Reading a nanobody interface on the regulator BolA, one mutation at a time

The target is BolA, a DNA-binding transcriptional regulator from Acetobacteraceae; the chain used here may be only one domain of it: MGKSQMRLNRMKKIVETALAPQEMAIEDESHRHAHHSAVKHAEIGGGETHYRMVIVSQKFMGMNRVQRSRLVHELLREEFTTGLHALALTLKTPEEYESLPKIRP
The binder is a nanobody (VHH) of 112 residues, and this is the sequence it starts from: EVQLVESGGGLVQAGGSLRLSCVASGITIGNNFLAWYRQPPGNERDWVATILKSLTLYADSVKGRFTVSRDNAKNTLYLQMNSLEPEDTATYYCWDATNNIWGQGTLVTVSS

Computed backbone of the complex, before any changes:
């Protein structure tokens, strides 16, 4: 297995186990930050420092945006100690998440 | 057959304490995603606390005063409420989010 996806796979498993999401997408966005630092993806095996996550879970019900973010950060706390730098989070309940095929006029 | 039943609510003076219980039957709560919510009179249901395995999280308004816990041997979720304030007056509900099952609620009234 390639080591460049180990953090992604750990985070995916943690979120799946804890939140049983109806929808989830995780994207490594580290390449967008390589031009603004001395660190390059090729030198550290593809970055794994910046991620965008979309998580749709009924387990967010009744929580506001800050509370949902707090939950996700607590679930992934250990990753921040081992190289995770930033998460861009979209956290919705299934009722809030719209899968409409188009925007109405 | 599958039920969550809350108990331990009642009338208490400000500064007092109560312990709410939520007993599950027909399911095992185990390490499920469990939560307490409350609905103040005339308002929407607000999140109070979550327990998932060893992780606990609290709404800012109750942090330091309320403690969520579970006893898997008794298949029971607890909410220890200390230093109660009149704004804690609400019907309290437990929720097993893993199975999407709600209890019927227990009323807590905190008088000044």

Residues are numbered sequentially along each chain, so nanobody numbers may differ from standard antibody schemes. The target's site combines helical residues (T17, A18, L19, Q58, K59, Q67, R70, L71, E74 and L75) with a loop, M61 to M63. Much of it is greasy, with charges from K59, R70 and E74 mixed in.

In the starting model, the nanobody's F33 in CDR1 rests against target K59 and L71. From CDR2, L52 meets A18, L55 meets E74 and L57 meets L71. In CDR3, W95 covers Q58, K59 and M61, while A97 touches K59. The framework adds W47 against M63 and Q67, W102 against M61, a Y37 side-chain hydrogen bond to the backbone of M61, and a D60 salt bridge with R70.

The structures are computed, not measured, and so is every verdict on binding, which comes from how a structure prediction model scored the interface. Each round changes the template, meaning the best design so far, and a mutation is kept only if it is predicted to improve on it.

Round 1: What happens when the CDR2 leucine at 57 is cut back to alanine, L57A?
Result: L57A is predicted to be deleterious, so the template stands. L57 lies against target L71, a contact between two greasy side chains. The model gives no trustworthy placement for A57. Alanine is probably too small to cover L71 as leucine does.

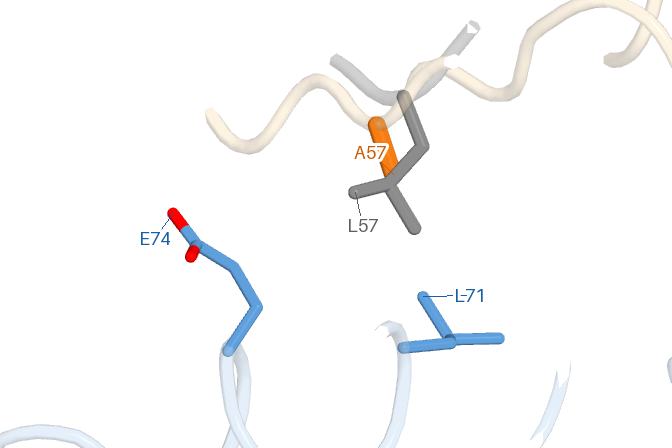
Close-up of L57A, with the old side chain gray, the new one orange and target residues L71 and E74 blue. Here and below, any dashes link polar atoms that lie close in one sampled model; the text goes by what most predictions agree on, which may be fewer bonds.

Round 2: Can CDR1 carry an acid in place of its aromatic ring, F33D?
Result: The mutation is predicted to be deleterious and is not kept. F33 covers target K59 and L71. An aspartate might be expected to attract the positive K59, but the model settles on no reliable position for D33. A likely reason is that a small charged group is a poor partner for greasy L71.

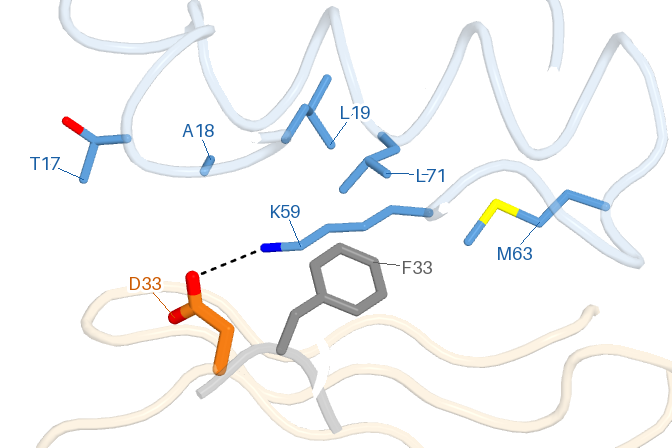
Close-up of F33D beside target residues K59, L71, L19 and M63.

Round 3: How much does the leucine at 52 in CDR2 matter, judged by L52A?
Result: Trimming it is predicted to be deleterious, and the template is unchanged. L52 touches target A18, while A52 has no dependable placement. The simplest inference is lost greasy surface, since alanine reaches less far than leucine.

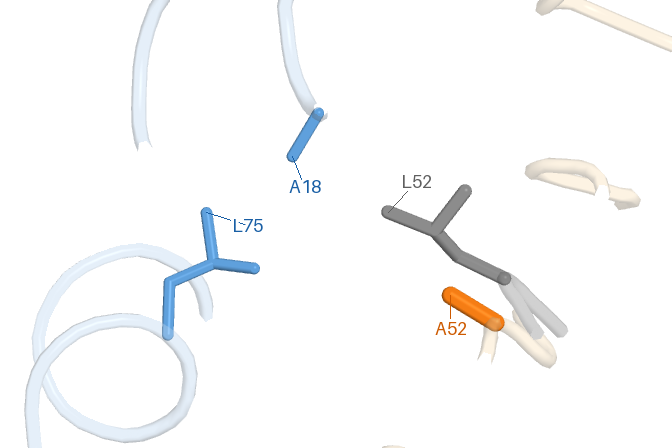
Close-up of L52A beside target residues A18 and L75.

Round 4: Does it matter which way a CDR2 side chain branches, as in L55I?
Result: L55I is predicted to be beneficial and becomes the new template. L55 touches only E74 on the target, whereas I55 touches both E74 and L75. Isoleucine is the same size and just as greasy, so the gain may come from its different shape reaching a second, nonpolar neighbor.

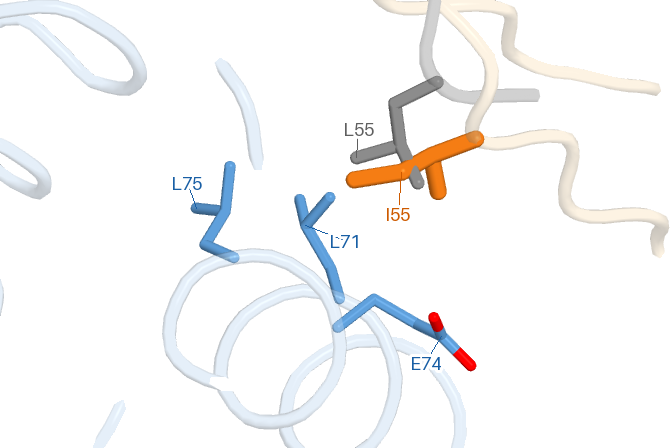
Close-up of L55I beside target residues L71, E74 and L75.

Round 5: What if the small threonine at 50, in CDR2, becomes a long, charged arginine, T50R?
Result: This one is predicted to be strongly deleterious, and the template keeps T50. The threonine sits against target M63. No believable position emerges for R50, perhaps because a bulky positive charge is poorly suited to a spot beside a greasy methionine.

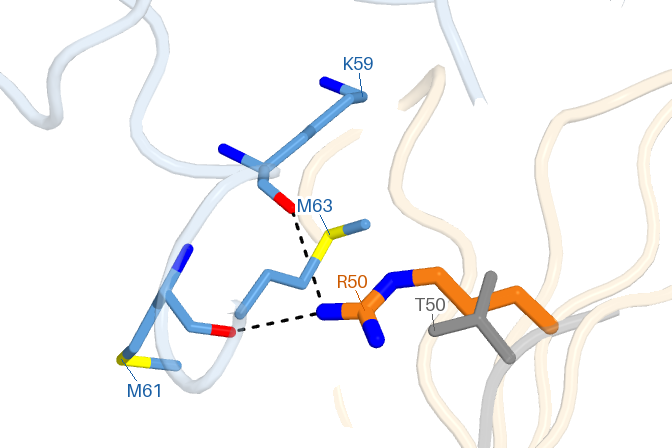
Close-up of T50R beside target residues K59, M61 and M63.

Round 6: If alanine is small for position 57, what does a large aromatic do there, L57Y?
Result: The prediction is strongly deleterious, so leucine stays. In the current template L57 touches target R70 as well as L71. Y57 cannot be placed with confidence. Together with L57A, this suggests a space that suits leucine's size, with tyrosine too large or too polar for it.

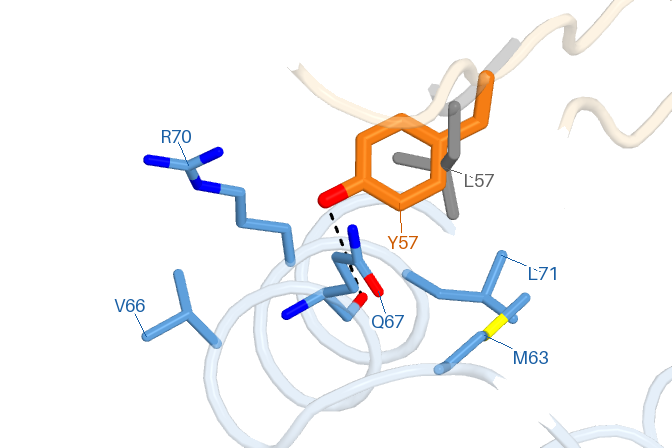
Close-up of L57Y beside target residues R70, L71, Q67 and M63.

Round 7: Does a CDR2 residue that faces away from the target matter, as tested by K53G?
Result: K53G is predicted to be deleterious, and K53 is retained. Neither the lysine nor the glycine makes a lasting contact with BolA, so contacts don't explain the drop. Glycine does make a chain more flexible, and a looser CDR2 is one possible cause.

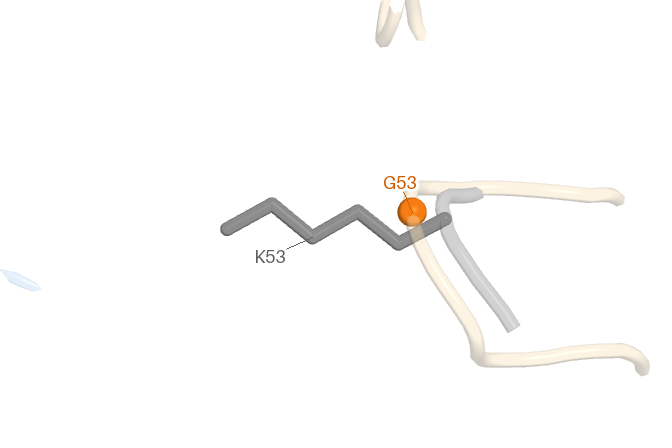
Close-up of K53G, where no target residue is close enough to be drawn.

Round 8: What is left if position 55 loses its side chain altogether, I55G?
Result: The loss is predicted to be strongly deleterious, and I55 remains. That isoleucine covers target E74 and L75, and glycine has no side chain with which to replace it. The model offers no reliable arrangement for G55, in keeping with a position that needs greasy bulk.

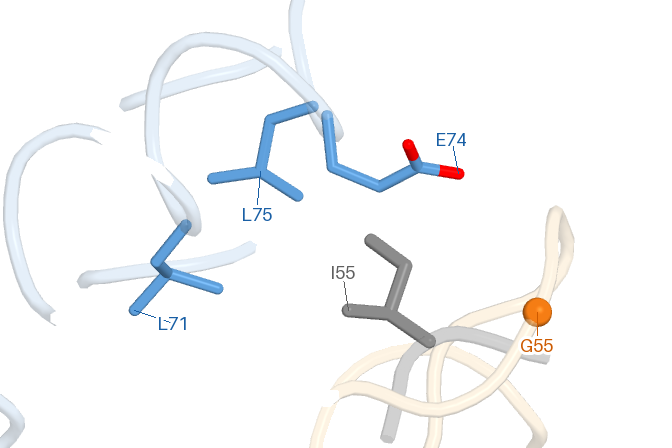
Close-up of I55G beside target residues L71, E74 and L75.

Round 9: Would a polar but uncharged side chain serve at position 33, F33N?
Result: F33N is predicted to be strongly deleterious, and the template still carries F33. The phenylalanine's contacts with target K59 and L71 give way to an asparagine that the model cannot place securely. Removing the charge that F33D introduced does not rescue the position, which points to the missing greasy ring.

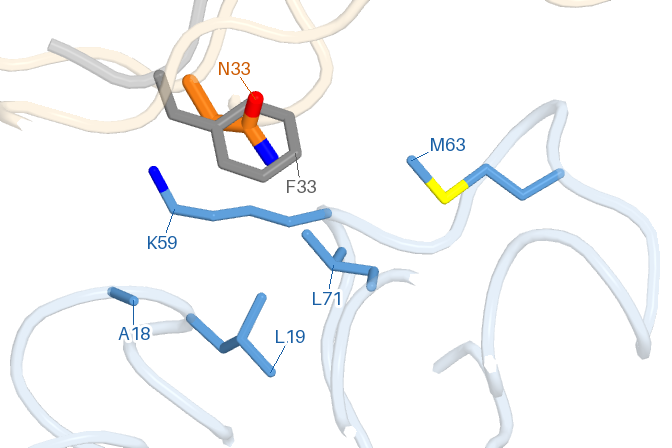
Close-up of F33N beside target residues K59, L71, L19 and M63.

Round 10: Can position 52 use a larger, aromatic side chain, L52Y?
Result: L52Y is predicted to be strongly beneficial, and it joins L55I in the new template. L52 reaches only A18 on the target, but Y52 touches A18 and L75 together. Tyrosine's larger ring plausibly covers more of this greasy patch.

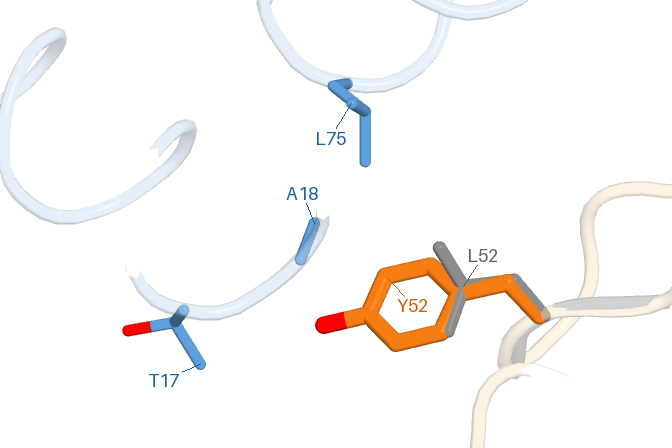
Close-up of L52Y beside target residues T17, A18 and L75.

Round 11: Is it the ring that counts at position 52, or would a branched aliphatic do, Y52I?
Result: Y52I is predicted to be strongly deleterious, so Y52 stays. Here the contact list is little help: I52 still touches the same two target residues, A18 and L75. The difference may lie in the quality of the packing, as isoleucine is smaller and lacks the aromatic ring.

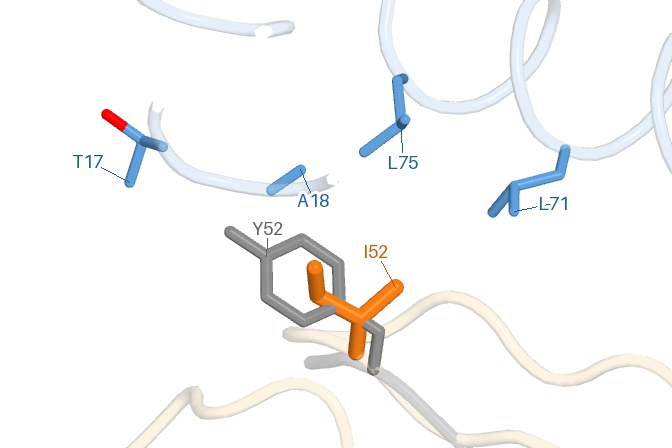
Close-up of Y52I beside target residues A18, L75, T17 and L71.

Round 12: Could another greasy residue stand in for the phenylalanine in CDR1, F33L?
Result: The swap is predicted to be strongly deleterious and is dropped. In the present template F33 touches target L19, K59 and L71, while L33 holds on to K59 alone. Leucine is greasy too, so the likely shortfall is the size and flat face of the ring.

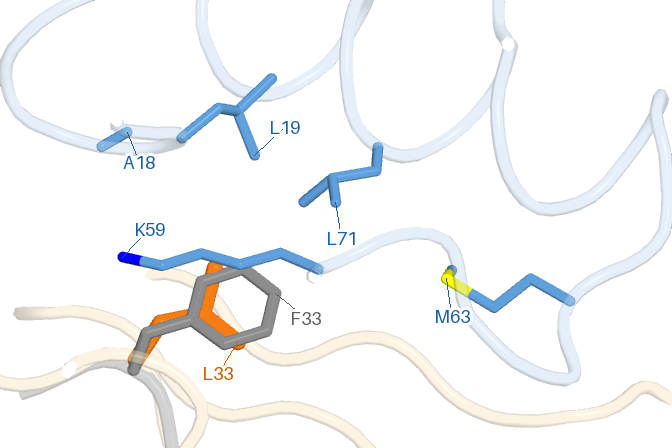
Close-up of F33L beside target residues L19, K59, L71 and A18.

Round 13: Does a branched aliphatic fare any differently at the same place, F33I?
Result: F33I is also predicted to be strongly deleterious, and F33 is kept. The ring's contacts with L19, K59 and L71 on the target are replaced by an isoleucine with no dependable position. As with leucine, greasiness without an aromatic ring appears not to be enough.

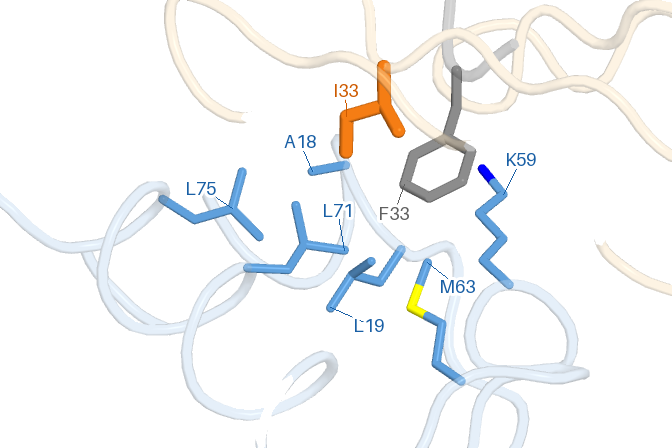
Close-up of F33I beside target residues L19, K59, L71 and L75.

Round 14: With the target's acidic E74 next door, does a positive charge help at 55, I55R?
Result: I55R is predicted to be deleterious, and isoleucine stays. On paper the arginine does well: it keeps I55's contacts with target E74 and L75, adds salt bridges to E74 and E78, and hydrogen-bonds to the backbone of E74. Elsewhere, the binder's W47 and L57 gain contacts too. Against that, R55 lies near the target's R77, and this like-charge repulsion may be part of the cost, though the contacts alone don't settle it.

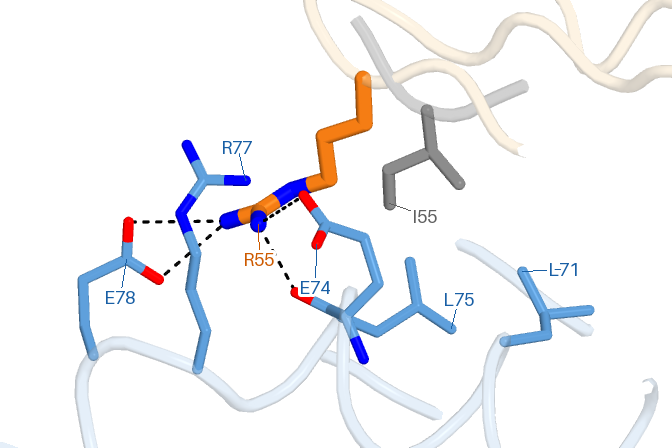
Close-up of I55R beside target residues E74, L75, R77 and E78.

Round 15: Is there room for slightly more bulk in CDR3, A97V?
Result: A97V is predicted to be strongly deleterious, and A97 is retained. Both alanine and valine touch target K59, but the surroundings change. The binder's W95 loses Q58 and K59, and W102 loses M61, while I55 gains L71 and D60 gains a hydrogen bond to Q67. Valine's extra bulk may disturb the neighboring tryptophans.

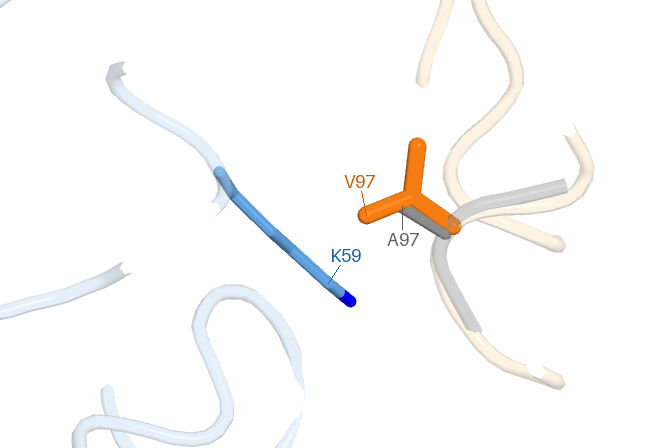
Close-up of A97V beside target residue K59.

Round 16: Can a small polar side chain hold position 52, Y52N?
Result: Y52N is predicted to be strongly deleterious, and the template keeps its tyrosine. Y52 lies firmly against target A18 and L75, whereas N52 only grazes them. Asparagine is smaller and more polar, a weak match for two nonpolar partners.

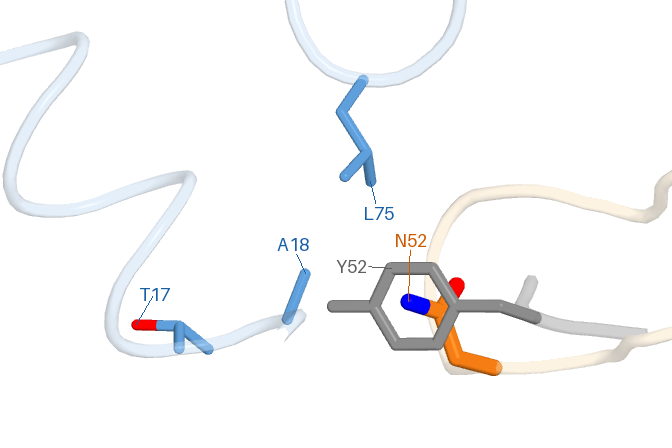
Close-up of Y52N beside target residues T17, A18 and L75.

The best design overall is therefore the starting nanobody with two mutations, L55I and L52Y, and it is predicted to be strongly improved over the start: EVQLVESGGGLVQAGGSLRLSCVASGITIGNNFLAWYRQPPGNERDWVATIYKSITLYADSVKGRFTVSRDNAKNTLYLQMNSLEPEDTATYYCWDATNNIWGQGTLVTVSS

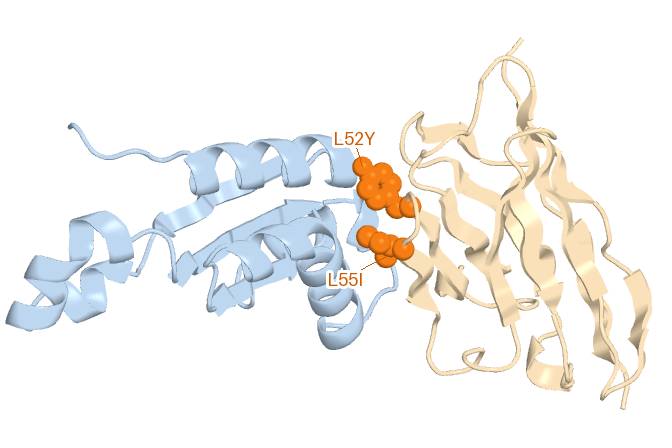
The whole final complex, with the target pale blue, the binder pale orange and the side chains that differ from the start as orange spheres.

What does this face of BolA want from a binder? The predictions favor greasy side chains of well-matched size. Position 33 calls for phenylalanine, set against L19, K59 and L71; acidic, polar and aliphatic replacements all fall short. Position 52 favors tyrosine over A18 and L75, with leucine a weaker choice and alanine, isoleucine and asparagine poor ones. Position 55 favors isoleucine over leucine beside E74 and L75, and neither glycine nor arginine replaces it. Position 57 favors leucine against R70 and L71, since both a smaller and a larger side chain are predicted to do worse.

Small residues look best at 50 and 97, though only one replacement was tried at each. K53 is worth keeping, for reasons the contacts don't show. Y37, W47, W95 and W102 line the region from Q58 to Q67 and were never varied, so their importance is inferred from contacts alone. The main things to avoid are polar or shrunken side chains over the greasy patches, added bulk near the CDR3 tryptophans, and the assumption that a new salt bridge will repay the loss of a good greasy fit.